Designing a minibinder for Arabidopsis NADH dehydrogenase 1 beta subcomplex subunit 7

The target was NADH dehydrogenase [ubiquinone] 1 beta subcomplex subunit 7 from Arabidopsis thaliana: MEVPGSSKKMIATQEEMSAAKIALGSRDMCAHLLIPLNKCRQAEFYLPWKCEDERHVYEKCEYELVMERMLAMKKIREEEALAKQNKLQGNAAVPLIPKTANA

The starting design was a 90-residue minibinder: QKYPAFSEKTLDRLENWLDSLEKKVTEEMSFLPSADNIFDLIEEIRQLIKEAKKNPSDQSTLKRFEKAFKELDDYDLMLSREYREFMANQ

Predicted structure:
Amino acid sequence: MEVPGSSKKMIATQEEMSAAKIALGSRDMCAHLLIPLNKCRQAEFYLPWKCEDERHVYEKCEYELVMERMLAMKKIREEEALAKQNKLQGNAAVPLIPKTANA
Amino acid sequence: QKYPAFSEKTLDRLENWLDSLEKKVTEEMSFLPSADNIFDLIEEIRQLIKEAKKNPSDQSTLKRFEKAFKELDDYDLMLSREYREFMANQ
């Protein structure tokens, strides 16, 4: 049974994340990259300069998730501001006349 | 289970890395929730380095290193997440 919408964004399965002991708060679209990072961390005695490649790939994925959410929220705020402006000014922010005048 | 002994070169590198981490967190991230945990762990690991330099192959000290390193690295990943969330919500 497919999980609607969000399952297409998830690569790691719940079984894989549970077997790898991934904390619930880290079970996101980047969890498939956290699993190999944690394997490397354990194998390298958690030395902080080890696993740089695995860490970079994981941190890049997490950064991209945060940026995607931030851009989506910025778009929502811009649409709300435009709607509020249109309510006050009767759609004065949409310049209909210049486009039709120049066809 | 035998833990690998750390060379003095590795312990010195770790001390330098802890100094750099402490400076970075102090200057850029001290306001984040995990910062105090990181500072506490840095001091714990500094004490473990002193113990390891006296007894480099002591298995109980090396076991404590693994636990402390794991905790520190866990908080470092957590701090990175906290920082990204803070920057996204400004």

At one end of the site, a target loop displayed Phe45, Tyr46, Leu47, Pro48 and Trp49. Beside it ran helices bearing Arg41, Arg55, Glu59, Glu62 and Arg69 among aliphatic and aromatic side chains. The binder's opening loop and first helix faced the target loop, while its third helix stretched across the site. All structures and binding effects here were computed, and none was tested by experiment. Each mutant was built on, and compared with, the best design up to that point, the baseline.

1. W17F changed a tryptophan in the binder's first helix that rested against target Pro48. The mutant was probably a poorer predicted binder, and was set aside. Phe17 still met Pro48, while contacts shifted around the binder's opening loop. The smaller, wholly nonpolar ring may have suited this spot less, though the contacts gave no clear cause.

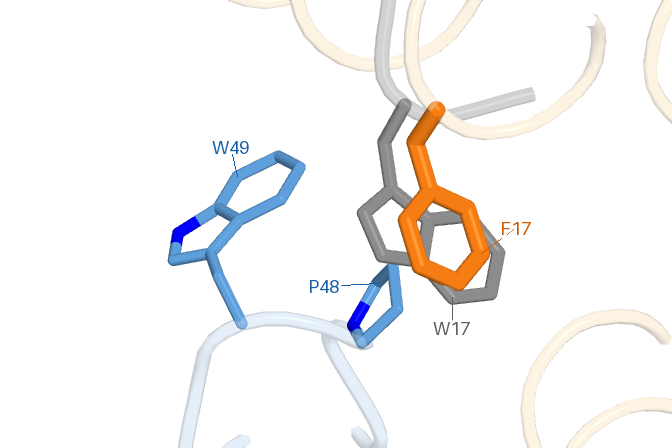
W17F beside target Pro48 and Trp49, with the old side chain gray, the new one orange and target residues blue. Only one of the repeated predictions is pictured each time, with dashes for its possible hydrogen bonds; only those that persist from model to model count as bonds in the text.

2. T10M+A88Y altered binder Thr10, which touched target Trp49, and Ala88, which met target Met70 from the end of the third helix. The pair scored below the baseline. Met10 stayed on Trp49 and Tyr88 spread over target Arg69, Met70 and Met73, but binder Arg81 lost its salt bridge to target Glu62. Added bulk may have disturbed nearby pairing, although neither substitution could be blamed alone.

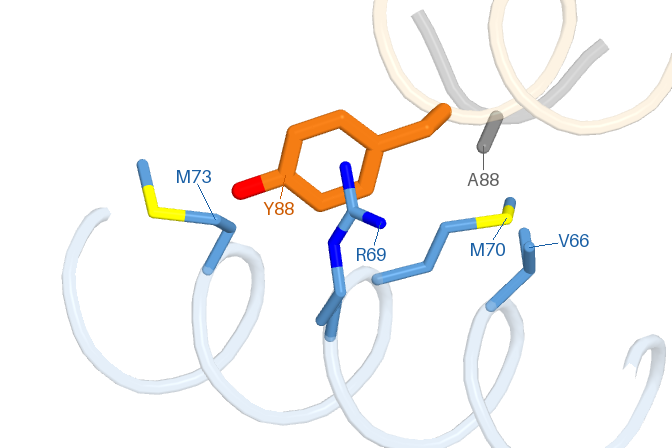
A88Y with target Val66, Arg69, Met70 and Met73.

3. R84V replaced a third-helix arginine that formed a salt bridge with target Glu59 and lay along Glu62 and Tyr63. It was predicted to weaken binding. Val84 touched target Tyr63 and Val66, but a short, neutral side chain presumably could not stand in for a positive charge beside those glutamates.

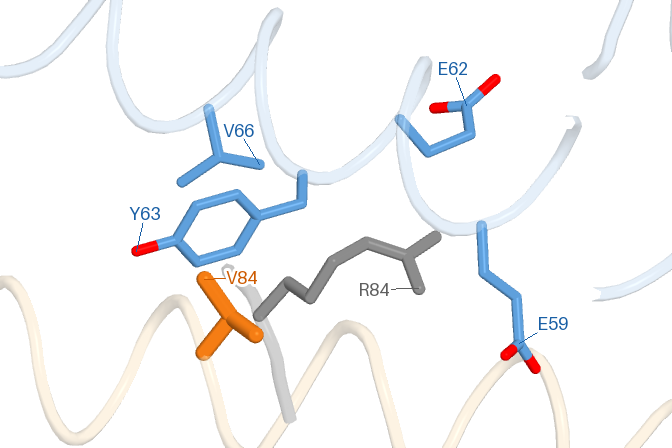
R84V with target Glu59, Glu62, Tyr63 and Val66.

4. E66R reversed the charge of binder Glu66, which leaned from the third helix on target Phe45 and Tyr46. This mutant scored slightly above the baseline and took its place. Arg66 contacted Phe45, and binder Phe69 lost touch with that ring. With no new interaction apparent, the contacts did not explain the small gain.

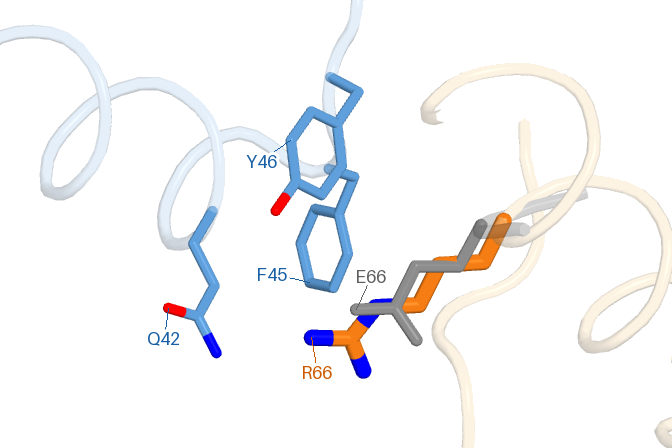
E66R near target Gln42, Phe45 and Tyr46.

5. K70Y put a ring in place of binder Lys70, which lay against target Tyr46 one turn farther along. The substitution was predicted to destabilize the complex severely. Tyr70 still met Tyr46, but binder Phe69 left target Leu47, and the salt bridges from binder Asp74 to target Arg41 and binder Arg84 to target Glu59 disappeared. The rigid ring may have displaced the helix where a flexible lysine had fitted.

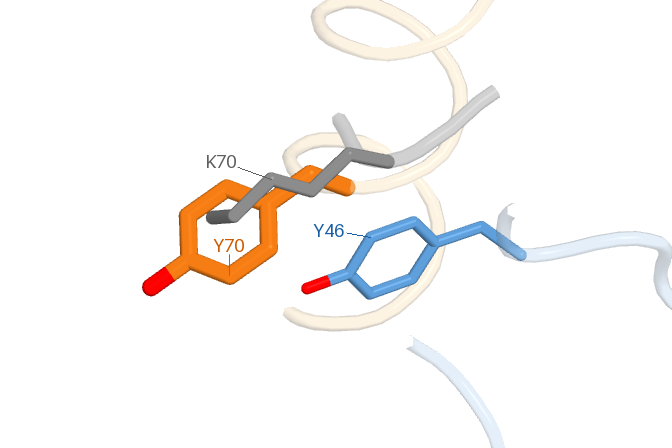
K70Y next to target Tyr46.

6. L14K exchanged a first-helix leucine nestled against target Pro48 and Trp49. The result was a poorer predicted binder. Lys14 only grazed target Leu47, which lost its contacts with binder Phe6 and Phe69. A charged group was probably a poor match for this nonpolar surface, which leucine could cover without the cost of stripping water from a charge.

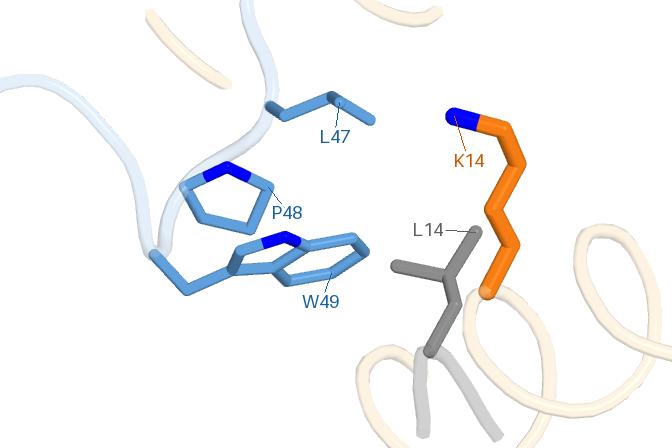
L14K with target Leu47, Pro48 and Trp49.

7. D74Q neutralized binder Asp74, a third-helix salt-bridge partner of target Arg41. The mutant was expected to be a weaker binder. Gln74 found no lasting contact with the target. Losing the charge pair was the likely cost, and a new bridge from binder Asp76 to target Arg55 evidently did not repay it.

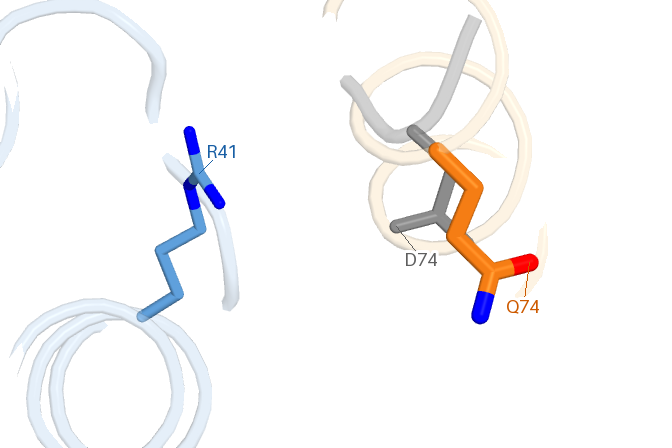
D74Q and target Arg41.

8. E85V removed a glutamate late in the binder's third helix that paired with target Arg69. It scored below the baseline. Val85 settled against target Val66 instead, and neighboring binder Arg84 lost its bridge to target Glu59. The new nonpolar contact seemed worth less than the charge pairing given up.

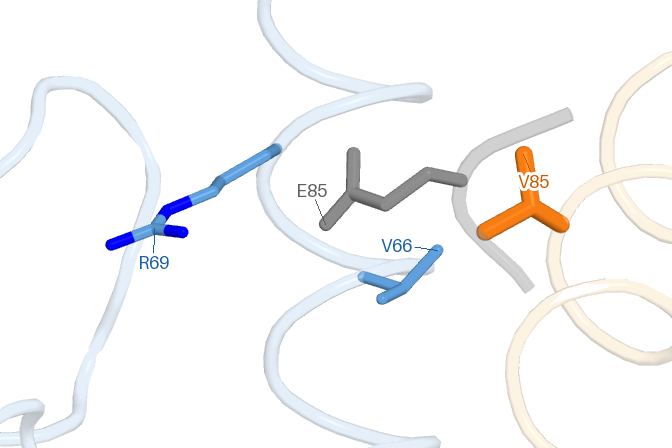
E85V with target Val66 and Arg69.

9. E85Y placed an aromatic ring at the same position, again replacing the partner of target Arg69. This too was predicted to weaken binding. Tyr85 lay against Arg69 but could offer it no opposite charge. Together with the valine result, this suggested that the carboxylate mattered more than simply touching the target.

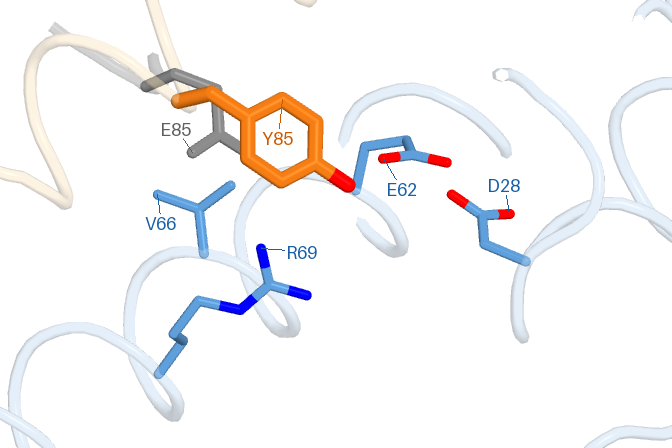
E85Y with target Asp28, Glu62, Val66 and Arg69.

10. R13L changed binder Arg13, which rested on target Trp49 from the first helix. Predicted binding was essentially unchanged, and the baseline was kept. Leu13 maintained the contact, suggesting that the tryptophan needed only some hydrocarbon surface here, which either side chain could supply.

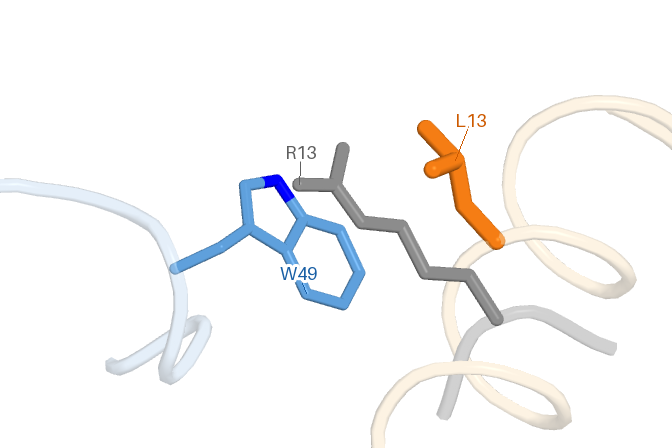
R13L beside target Trp49.

11. R13K+L77Q altered that same neighbor of target Trp49 along with binder Leu77, which touched target Arg41 from the third helix. The combination was predicted to destabilize the complex. Lys13 had no consistent partner, while Gln77 hydrogen-bonded to target Asn38. Salt bridges to target Arg41, Arg55 and Glu59 were lost and may have outweighed the new bond, but the two substitutions' effects could not be separated.

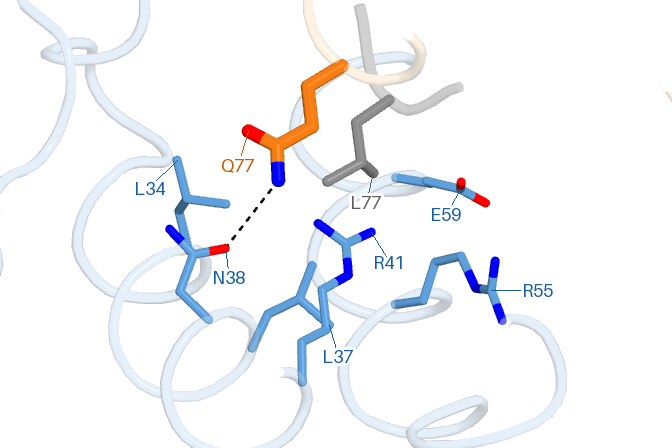
L77Q among target Leu34, Leu37, Asn38, Arg41, Arg55 and Glu59.

12. L77W enlarged binder Leu77, beside target Arg41 in the middle of the interface. The mutant scored far below the baseline. It could not be placed reliably on the target, so there were no new contacts to interpret. One possibility was that the indole was too large to let the helices lie together.

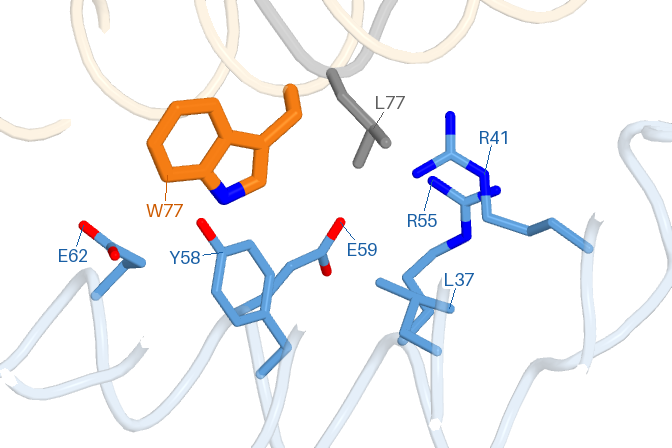
L77W with target Leu37, Arg41, Arg55, Tyr58, Glu59 and Glu62.

13. D74E lengthened binder Asp74, the partner of target Arg41, by one methylene. This was a slightly poorer predicted binder. Glu74 made only marginal contact with Arg41, and binder Arg84 lost its bridge to target Glu59. Keeping the charge appeared less costly than removing it with glutamine, but aspartate's shorter reach seemed to fit best.

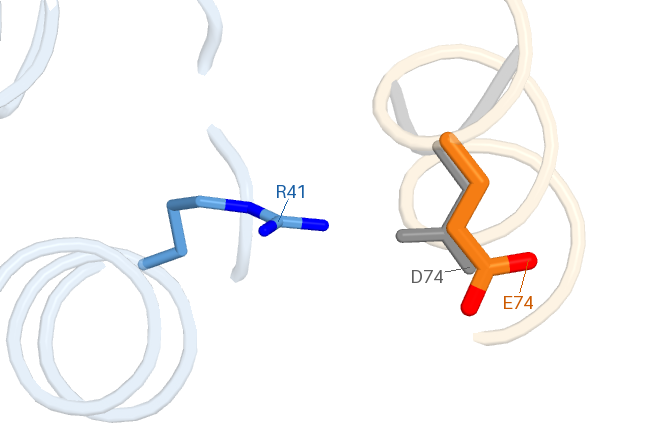
D74E and target Arg41.

14. D73A trimmed binder Asp73, a third-helix residue that lay against target Arg41 and formed salt bridges with both it and Arg55. The substitution was predicted to strengthen binding, and it joined E66R in the baseline. Ala73 merely brushed target Arg41 and Tyr46, while binder Phe69 regained target Phe45. Perhaps burying the carboxylate had cost more in lost hydration than its salt bridges returned.

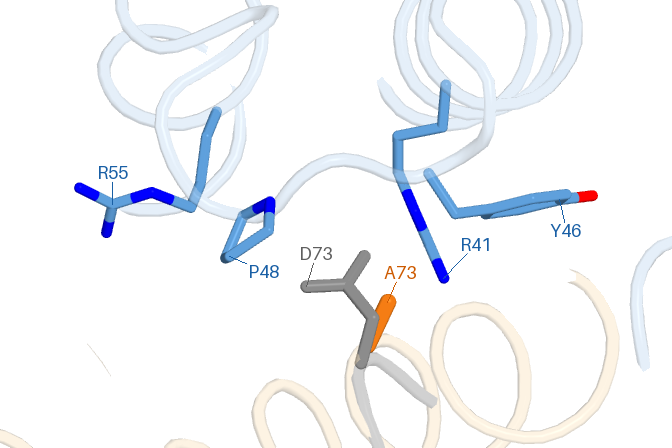
D73A with target Arg41, Tyr46, Pro48 and Arg55.

15. Y3S+L77F changed binder Tyr3, which met target Phe45 from the opening loop, and Leu77, now against target Leu37 and Tyr58. The mutant was expected to be a weaker binder. Ser3 scarcely reached Phe45, and Phe77 kept Tyr58 but not Leu37. Either loss could have mattered, though the tryptophan result also hinted at limited room at position 77.

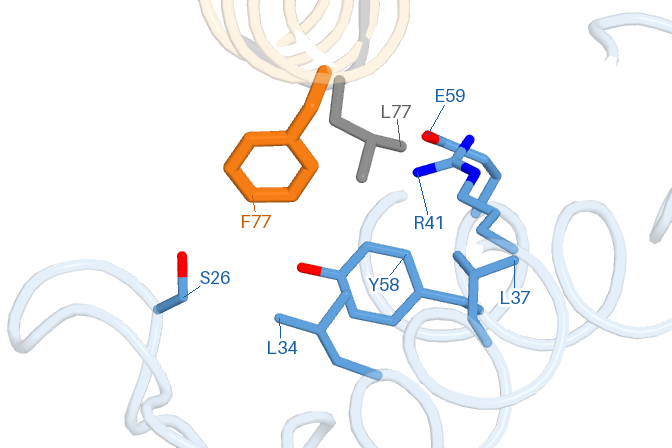
L77F among target Ser26, Leu34, Leu37, Arg41, Tyr58 and Glu59.

16. R84Y replaced binder Arg84, which by now bridged target Glu59 and Glu62 and touched Tyr63 and Val66. It was predicted to destabilize the complex. Tyr84 retained the latter pair of contacts but no salt bridge, and binder Glu85 lost its pairing with target Arg69. As with valine, packing alone seemed unable to replace the charge.

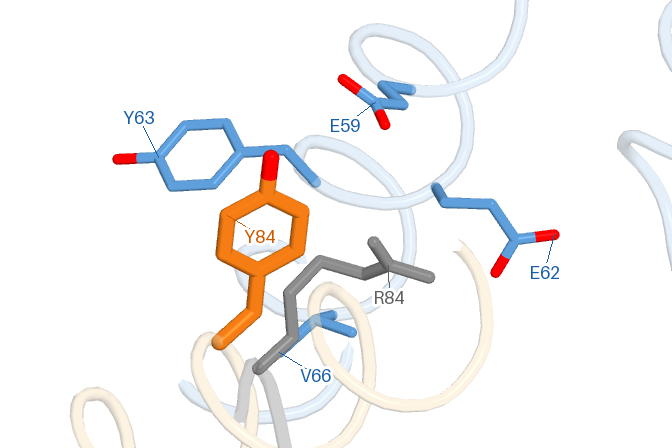
R84Y with target Glu59, Glu62, Tyr63 and Val66.

17. R81K shortened binder Arg81, a third-helix residue that in this baseline only skimmed target Gly25, Ser26 and Tyr58. The mutant scored about level with the baseline and was not carried forward. Lys81 lightly touched Gly25, and binder Ser80 gained a hydrogen bond to target Arg55. This loosely engaged position apparently accepted either positive side chain.

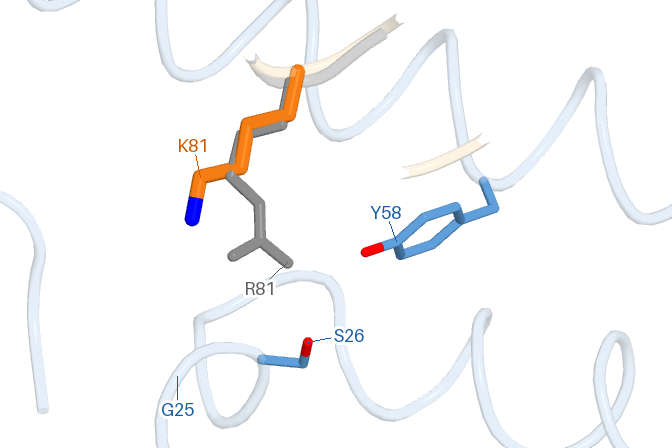
R81K near target Gly25, Ser26 and Tyr58.

18. F6L+R81K combined that substitution with a change to binder Phe6, a loop residue touching target Phe45 and Leu47. Predicted binding hardly moved, so the baseline stood. Leu6 held Phe45 alone, and Lys81 again just reached target Gly25. Since R81K had been neutral by itself, leucine seemed an adequate replacement for the ring.

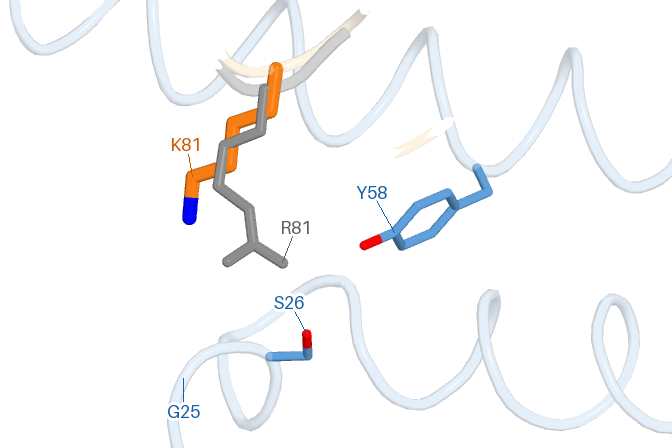
R81K in the double mutant, with target Gly25, Ser26 and Tyr58.

19. W17Y+A73H changed binder Trp17, on target Pro48, and Ala73, in glancing contact with target Arg41 and Tyr46. The pair was predicted to stabilize the complex and became the baseline. Tyr17 covered both target Pro48 and Trp49. His73 fitted against target Leu37, Arg41 and Tyr46 and hydrogen-bonded to Asn38 and Arg41. A largely neutral imidazole plausibly offered packing and polar bonds without aspartate's burial cost, but the credit belonged to the pair, as neither was tried alone.

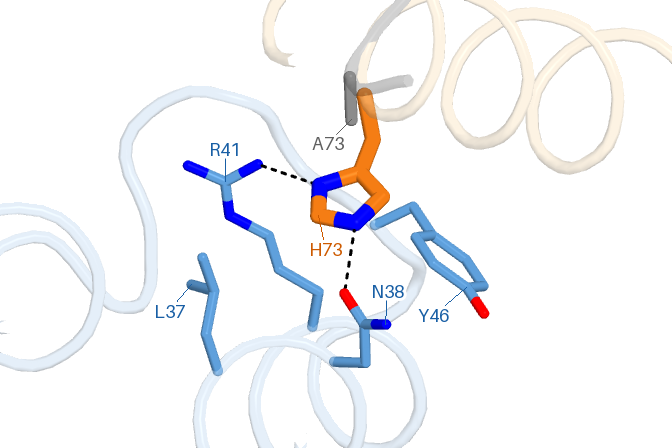
A73H with target Leu37, Asn38, Arg41 and Tyr46.

The best design overall carried W17Y+E66R+D73H relative to the start. It was a far better predicted binder, with a confidently modeled interface, and its sequence was: QKYPAFSEKTLDRLENYLDSLEKKVTEEMSFLPSADNIFDLIEEIRQLIKEAKKNPSDQSTLKRFRKAFKELHDYDLMLSREYREFMANQ

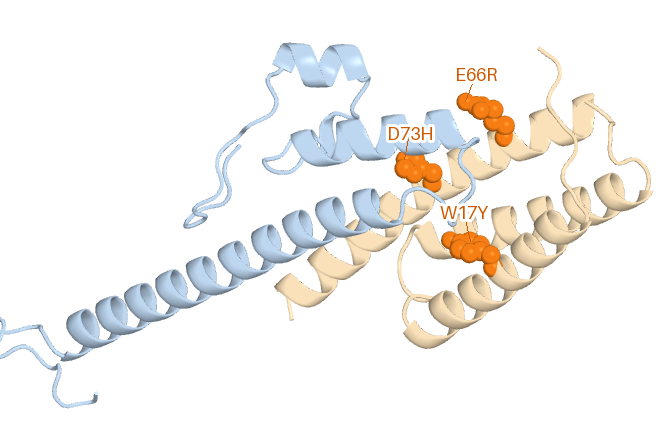
The whole final complex, with the target pale blue, the binder pale orange and side chains that differ from the start as orange spheres.

What did this target want from a binder? Over its loop from Phe45 to Trp49, the predictions favored nonpolar cover, supplied by binder Tyr3, Phe6, Thr10, Leu14, Tyr17 and Phe69 along with the long side chains of Arg13, Arg66 and Lys70. Leucine was tolerated at positions 6 and 13, and arginine was slightly preferred to glutamate at 66.

In the center, they favored alanine or, together with Tyr17, histidine over aspartate at binder position 73, and a modestly sized leucine at 77 against target Tyr58. Aspartate was the best residue tried at 74, although its salt bridge was absent from the final model. Farther along they favored complementary charges, above all binder Arg84 with target Glu59 and Glu62, and binder Glu85 with target Arg69. The final model also paired binder Asp76 with target Arg55, and binder Arg81 with target Asp28 and Glu62.

The predictions argued against lysine at binder position 14, against trading the charges at 84 and 85 for extra packing, and most strongly against large rings at 70 and 77.